The target was the DNA mismatch repair protein MutT from Bacillaceae.

Target sequence: MSDYIGYIRNLVGKNPLIMVVAGVIVVNEKNEILLQKRSDNSEWGFPGGYMEMGESLTETAKREVYEETGLTLSSLTLLGMYSGEGYHRTLPNGDQVQLVKAMFIGREFSGEIRKDEESLDIKFFTQEEMPKLWTSHEKVWQDYLKFSGQPTIE

Starting binder sequence: HHLTTEEKTAILAPLEPERDALQAELAELEAEYGPDSDDPEMRAVRARLRAVQNAANPIYKEFYKKQLNQ

Here is the predicted structure of the unmutated complex.
């Protein structure tokens, strides 16, 4: 299957899209949090990316974490689903996308960290030393801290 | 070497209008000949459109991945 965004943009031009994104708060045995540093705004965030045709939400999450970090996740817990007004994006080329974001918690994984070519840095942080996160990731982080088994649904 | 967001936007800038114009031309031909026609003019437009899409698709993949996870 060719890449979904190339496929759909070539059919609909500049018209607005709805897209699904999945990401993961990866937590190691020391209770540290995996973050990646984004090259274009120098802030830290959770790994993730958009769903491809034929994928489930967990398949998207696992593929994106593997591609971005080298880690292979096994089981995931749903932290929350996010949508609505705060999840509209206007990209630098003017493209409009409305997001549905699924965020997971991943505590079971294998492999060694390998930074992808678009990230400036990838590492585990202690929760006491959490850096400033991108704004929408700050909300997700607060939901994680409050998480008691009941996912956020918005 | 990785392309910056600005470089990716610059690459897409000329491709998007050409894609849009070719898609409009193809839509007119499909209305005239049917979407499954093998008319030589339609084949030529499809081939040009595919070439533009092949240039844009790799840029779109990485452009969107980075921008949408924020």
């Amino acid at each position: 299957m060719s890449d979904y965004i190339g496929y759909i943009r070539n059919l609909v031009g500049k018209n607005p899209l709805i897209m699904v994104v999945a990401g993961v708060i990866v937590v190691n045995e020391k209770n540290e949090i995996l973050l990646q540093k984004r090259s274009d705004n120098s802030e830290w965030g959770f790994p993730g990316g958009y769903m491809e045709m034929g994928e489930s939400l967990t398949e998207t999450a696992k593929r994106e974490v593997y591609e971005e970090t080298g880690l292979t996740l096994s089981s995931l817990t749903l932290l929350g689903m996010y949508s609505g007004e705060g999840y509209h994006r206007t990209l630098p080329n003017g493209d409009q996308v409305q997001l549905v974001k699924a965020m997971f918690i991943g505590r079971e994984f294998s492999g060694e960290i390998r930074k992808d070519e678009e990230s400036l840095d990838i590492k585990f942080f202690t929760q006491e030393e959490m850096p400033k996160l991108w704004t929408s990731h700050e909300k997700v982080w607060q939901d994680y801290l409050k998480f008691s088994g009941q996912p956020t649904i918005e | 070497h990785h392309l910056t967001t600005e470089e990716k936007t610059a690459i897409l800038a000329p491709l998007e209008p050409e894609r849009d114009a070719l898609q409009a031309e193809l839509a007119e031909l499909e209305a005239e000949y049917g979407p499954d026609s093998d008319d030589p003019e339609m084949r030529a437009v499809r081939a040009r459109l595919r070439a533009v899409q092949n240039a844009a698709n790799p840029i779109y993949k990485e452009f969107y991945k980075k921008q949408l996870n924020q």

All structures and changes in binding reported here were predicted, and none was measured.

The first variant, with glutamate in place of the binder's Gln67, likely tied on binding with the starting design, which served as the incumbent. Both side chains, late in the binder's second helix, rested against the target's Leu91 and Pro92. Glutamate added a salt bridge to the target's Arg38 but also lay near the like charge of its Asp40, so attraction and repulsion may have cancelled. The swap was not kept.

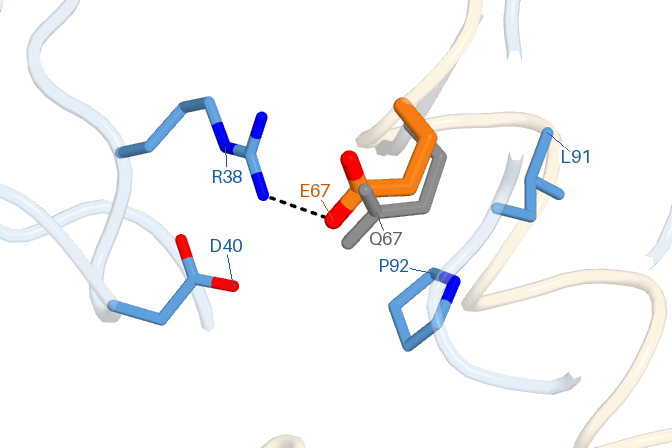
Glutamate in place of Gln67 near the target's Arg38, Asp40, Leu91 and Pro92, with the old side chain in gray, the new one in orange and target residues in blue. In every panel, a dashed line is a polar contact in that particular model; only those that persist from model to model count as bonds in the text.

A variant with phenylalanine in place of Gln53 and tyrosine in place of Asn69 was predicted to perform worse against the target than the incumbent. Gln53, in the second helix, had touched the target's Asn10. Asn69, in the binder's C-terminal tail, had hydrogen-bonded to the backbone of the target's Phe46 and Gly48. The variant could not be placed reliably on the target, so the contacts offered no explanation and neither swap could be singled out. Both were dropped.

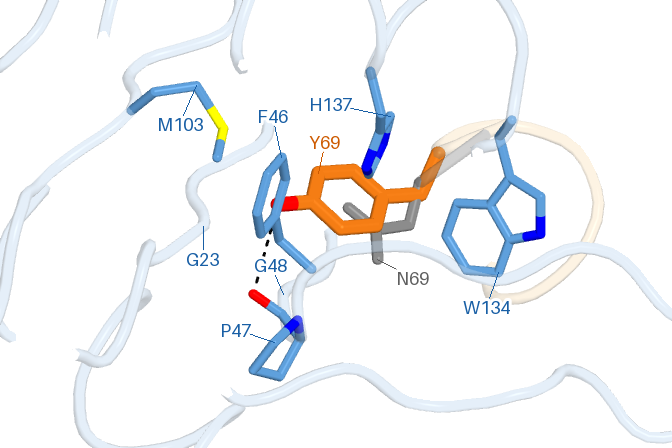
Tyrosine in place of Asn69, with target residues including Phe46, Gly48, Trp134 and His137.

According to the prediction, the variant with phenylalanine in place of Tyr64 bound the target no differently from the incumbent. This second-helix tyrosine lay against the target's Ile5, Met19, Tyr50, Leu91 and Val97 and hydrogen-bonded to its Arg9 and Asp95. Phenylalanine lost those bonds but kept the hydrophobic contacts, and its backbone bonded to the target's Tyr50. The ring therefore seemed to matter more than the hydroxyl. Tyrosine was retained.

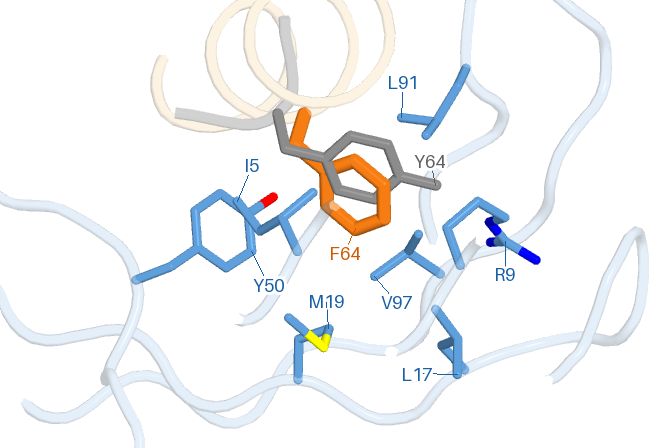
Phenylalanine in place of Tyr64 among target residues including Ile5, Met19, Tyr50, Leu91 and Val97.

Versus the incumbent, the variant with leucine in place of Ala56 and serine in place of Asn57 was probably the stronger binder. In the second helix, Ala56 had made no lasting contact, and leucine only grazed the target's Asn10. Asn57 had leaned on the target's Gly6, whereas serine hydrogen-bonded to Asn10, as did the binder's Arg19 and the backbone of its Gln53. This polar network may account for the gain, although the swaps were not tested separately. Both were carried forward.

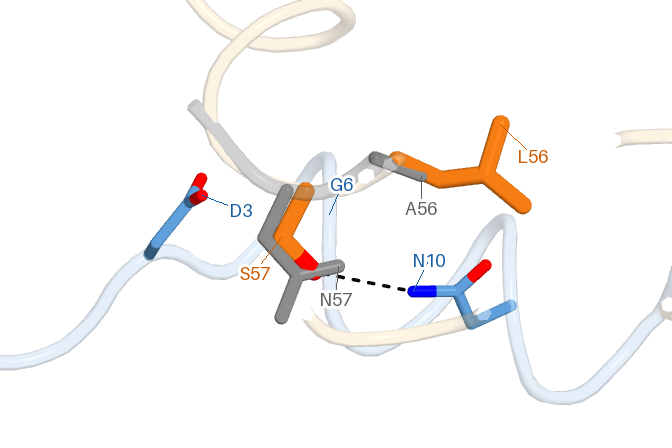
Leucine in place of Ala56 and serine in place of Asn57, near the target's Asp3, Gly6 and Asn10.

Given methionine in place of Leu12, the next variant was expected to surpass the incumbent in binding. Both residues, in the first helix, sat against the target's Asn93. The flexible methionine may have fitted that loop more closely, but no new contact appeared to explain the gain. This variant became the incumbent.

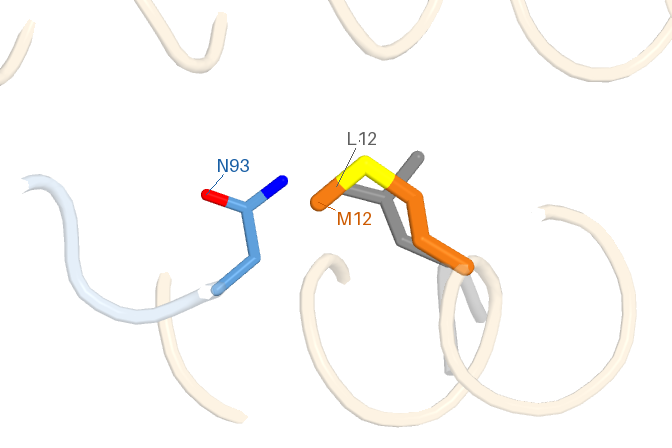
Methionine in place of Leu12 beside the target's Asn93.

Aspartate in place of Glu16 yielded what was modelled as a looser binder. From the first helix, glutamate had hydrogen-bonded to the target's Asn93, despite the nearby negative charge of its Asp95. Aspartate formed a salt bridge with the target's Lys14 instead, and the binder's Arg19 and Gln53 lost their bonds to the target's Asn10. The shorter side chain may have been unable to reach Asn93, with the salt bridge a poor substitute. Glutamate stayed.

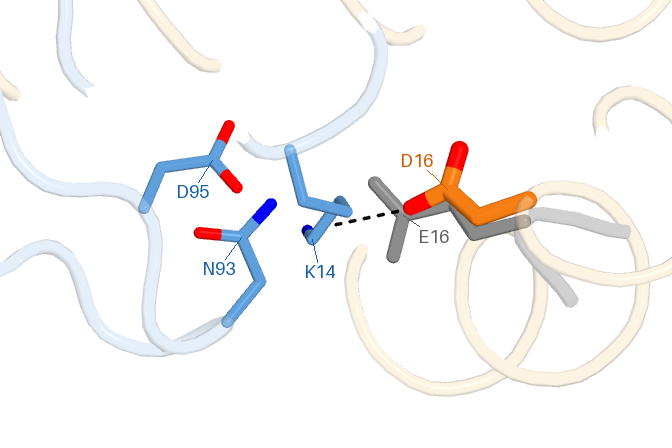
Aspartate in place of Glu16, with the target's Lys14, Asn93 and Asp95.

Against the incumbent, arginine in place of Lys66 likely drew level on binding. Lysine, near the end of the second helix, only brushed the target's Arg38 and Ser39, and arginine added equally faint contact with its Asp40. Exchanging one positive side chain for another at this marginal position apparently changed little, and the swap was set aside.

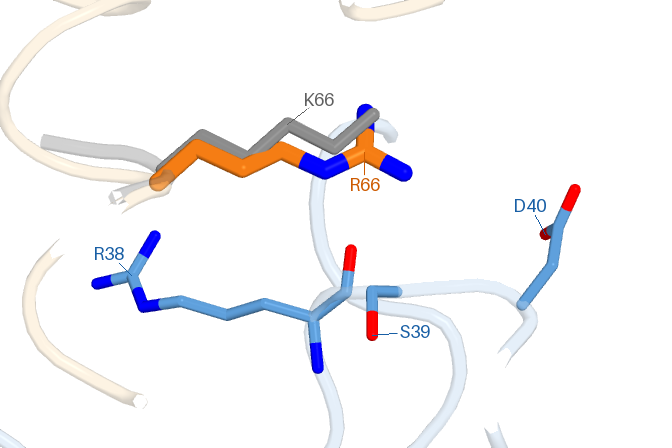
Arginine in place of Lys66 near the target's Arg38, Ser39 and Asp40.

A variant with valine in place of Thr9 and leucine in place of Phe63 performed better than the incumbent in the prediction. Thr9, in the first helix, had touched the target's Asn93, and valine reached its Pro92 as well. In the second helix, leucine preserved phenylalanine's contacts with the target's Leu91, Pro92 and Asn93. The two aliphatic side chains may have enclosed this loop more snugly, though their separate contributions were unknown. Both were adopted.

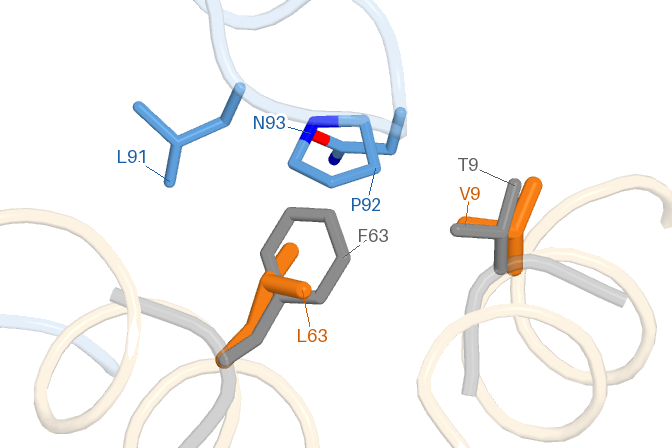
Valine in place of Thr9 and leucine in place of Phe63, with the target's Leu91, Pro92 and Asn93.

According to the prediction, the variant with proline in place of Lys65 bound the target worse than the incumbent. This second-helix lysine had formed salt bridges with the target's Glu64, Glu67 and Glu68, whereas proline made no sustained contact. Losing the positive charge beside this acidic patch was a plausible cause, as was proline's tendency to disrupt helices. The swap was rejected.

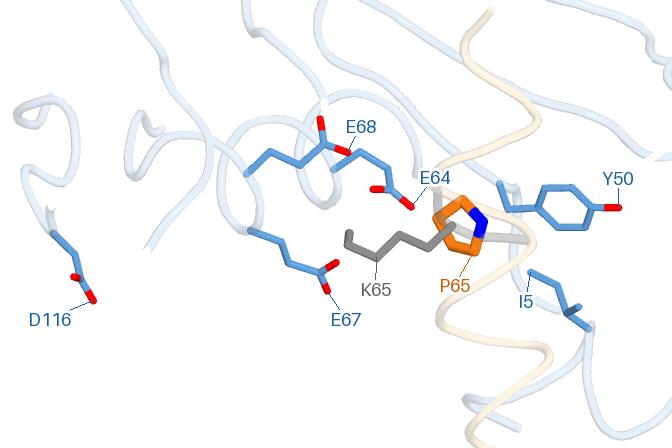
Proline in place of Lys65, with target residues including Glu64, Glu67 and Glu68.

The variant with aspartate in place of Gln67 and arginine in place of Asn69 was probably as good a binder as the incumbent. Aspartate maintained contact with the target's Leu91 and Pro92. Arginine kept the hydrogen bond to the backbone of the target's Phe46 but lost asparagine's bonds to Gly48 and His137. It gained a salt bridge to the target's Glu68 and contact with Trp134, while approaching the positive Arg38. These gains and losses may have balanced, and neither swap was kept.

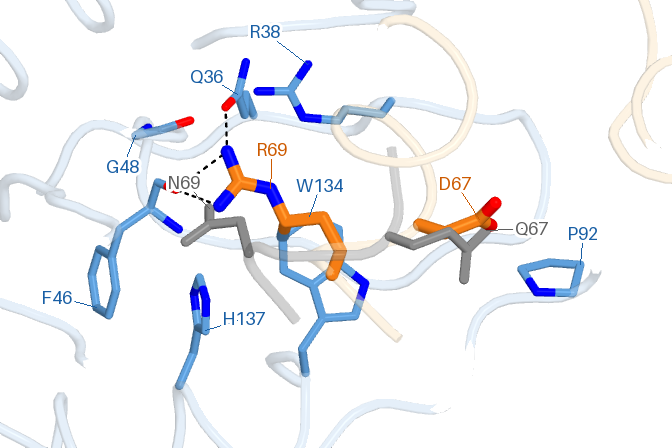
Aspartate in place of Gln67 and arginine in place of Asn69, with the old binder superposed on the new pose and target residues including Arg38, Phe46, Pro92 and Trp134.

With glutamine in place of Arg19 and arginine in place of Lys65, the variant was expected to fall short of the incumbent in binding. Arginine at position 65 reproduced the salt bridges to the target's Glu64, Glu67 and Glu68. In the first helix, Arg19 had hydrogen-bonded to the target's Asn10, which glutamine scarcely reached, and the binder's Gln53 and Ser57 also lost their bonds to it. This pointed to position 19 as the likelier cause, without isolating it. Both swaps were discarded.

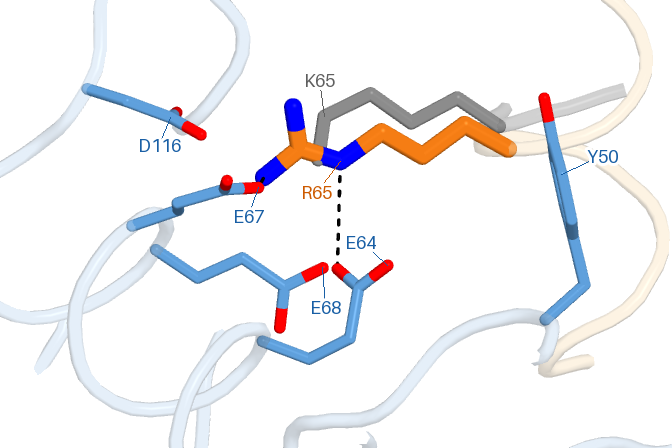
Arginine in place of Lys65, with target residues including Glu64, Glu67 and Glu68.

Glutamine in place of Glu62 gave a binder predicted to be equivalent to the incumbent. The second-helix glutamate had sat near the like charge of the target's Glu118, and glutamine formed no stable contact. Removing the charge brought no evident benefit, suggesting that any repulsion had been weak. The incumbent stood.

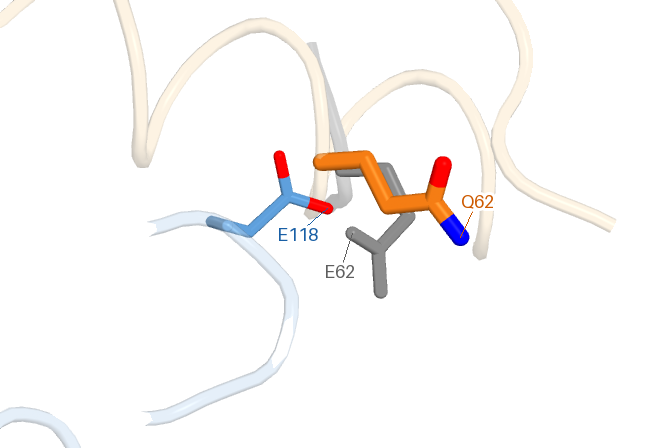
Glutamine in place of Glu62 near the target's Glu118.

Against the incumbent, tyrosine in place of Gln70 likely won on binding. The C-terminal glutamine had touched the target's Trp134 and bonded through its own backbone to the target's Arg89 and Ser136. Tyrosine nestled among the target's Val21, Gly48, Lys101, Trp134 and His137, with backbone bonds to Lys101 and Ser136. It also hydrogen-bonded to the backbone of the target's Phe46 and Gly48, while the binder's Asn69 gave up Phe46 and moved against Trp134. A ring tipped with a hydroxyl appeared to suit this pocket by combining burial with polar bonding. The swap was carried forward.

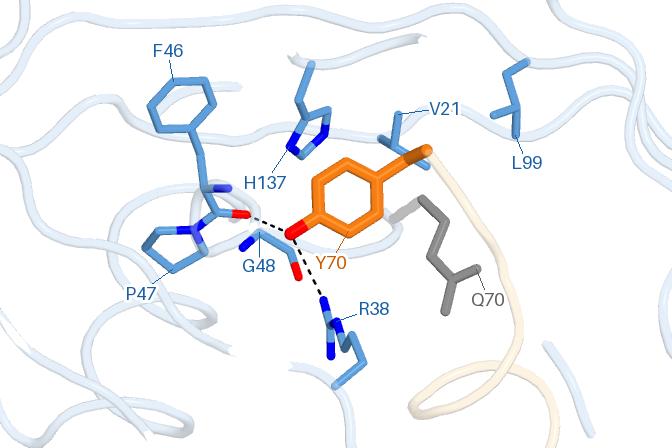
Tyrosine in place of Gln70 among target residues including Val21, Phe46, Gly48 and His137.

A variant with lysine in place of Arg19 and serine in place of Asn69 was predicted to perform far worse than the incumbent. Lysine still touched the target's Asn10 but lacked arginine's hydrogen bonds to it and to the backbone of the target's Arg9. Serine lost asparagine's backbone bond to the target's Arg89 and hardly met Trp134, while the binder's Leu68 came away from the target's Met19 and Leu99. Either swap could have been responsible, although lysine, like glutamine earlier, failed to reproduce arginine's bonding. Neither was kept.

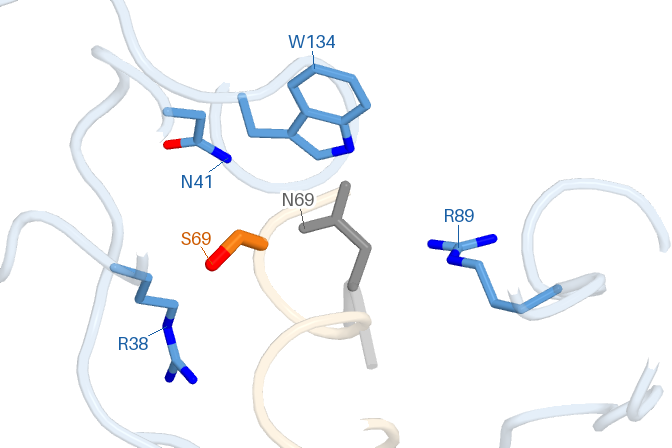
Serine in place of Asn69, with the target's Arg38, Asn41, Arg89 and Trp134.

According to the prediction, the variant with phenylalanine in place of both Leu56 and Tyr70 bound far worse than the incumbent. Position 56 lost its faint contact with the target's Asn10. At position 70, the ring stayed against the target's Val21, Gly48, Trp134 and His137, but the hydrogen bonds to Phe46, Gly48 and Ser136 disappeared. The binder's Met12 and Glu16 also lost contact with the target's Asn93. The missing hydroxyl was a plausible cause, but the added bulk at position 56 could not be excluded. Both swaps were dropped.

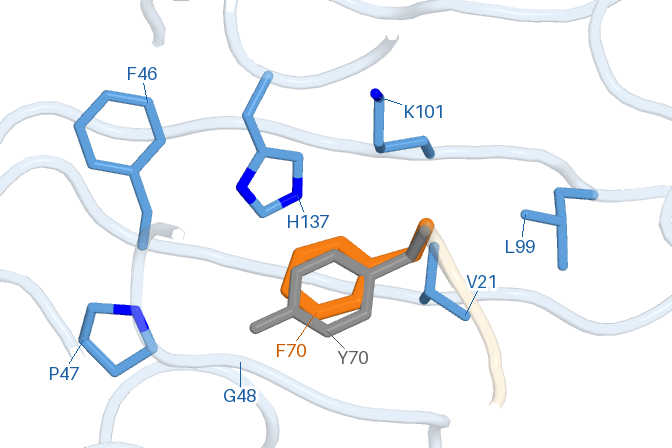
Phenylalanine in place of Tyr70 among target residues including Val21, Phe46, Gly48, Lys101 and His137.

Versus the incumbent, the variant with alanine in place of Gln23 was probably an equally good binder. The first-helix glutamine had hydrogen-bonded to the backbone of the target's Asn10, and alanine made no persistent contact, so that bond seemed to contribute little. Glutamine was retained.

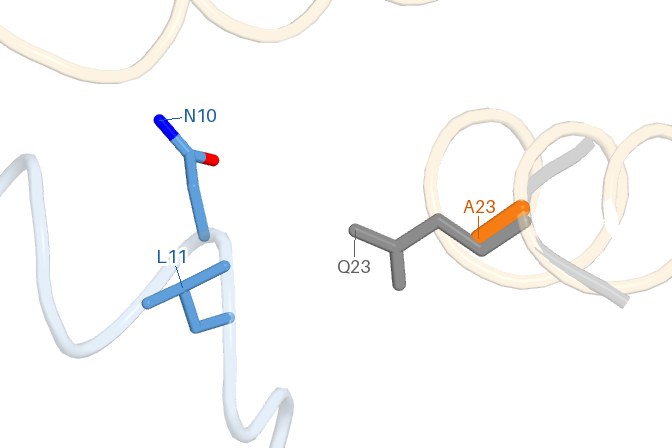
Alanine in place of Gln23 near the target's Asn10 and Leu11.

The best design overall carried the new residues Val9, Met12, Leu56, Ser57, Leu63 and Tyr70. It had a confidently modelled interface and was predicted to bind far better than the starting design.

Final binder sequence: HHLTTEEKVAIMAPLEPERDALQAELAELEAEYGPDSDDPEMRAVRARLRAVQNALSPIYKELYKKQLNY

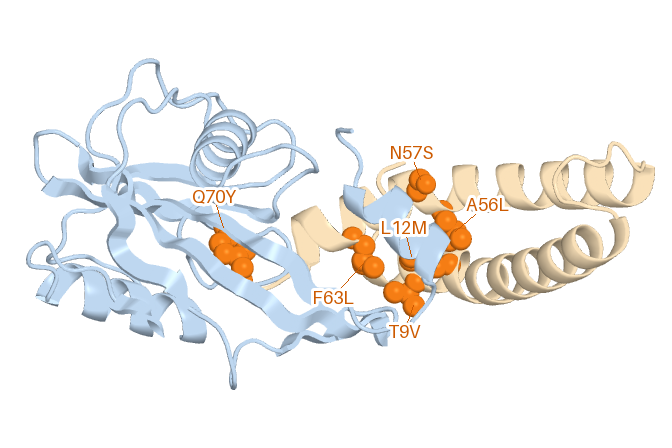
The whole final complex, with the target in pale blue, the binder in pale orange and side chains that differ from the start as orange spheres.

Taken together, the predictions favored a binder with tyrosine at position 70, filling the target's pocket at Val21, Trp134 and His137 and bonding to the backbone of Phe46 and Gly48. They supported an aromatic ring at binder position 64, with or without a hydroxyl, on the hydrophobic patch around the target's Met19, which the binder's Leu68 also covered. Against the target's Pro92 and Asn93, they favored the nonpolar Val9, Met12 and Leu63, together with glutamate at position 16. The target's Asn10 appeared best served by hydrogen bonds from the binder's Arg19 and Ser57, and its Glu64, Glu67 and Glu68 by a positive side chain at position 65. Binder positions 23, 62, 66 and 67 tolerated the swaps tried.

The predictions argued against aspartate at binder position 16 and proline at 65. They also disfavored replacing Arg19, placing tyrosine or serine at 69, and placing phenylalanine at 53, 56 or 70, although each of these was tested only alongside another swap.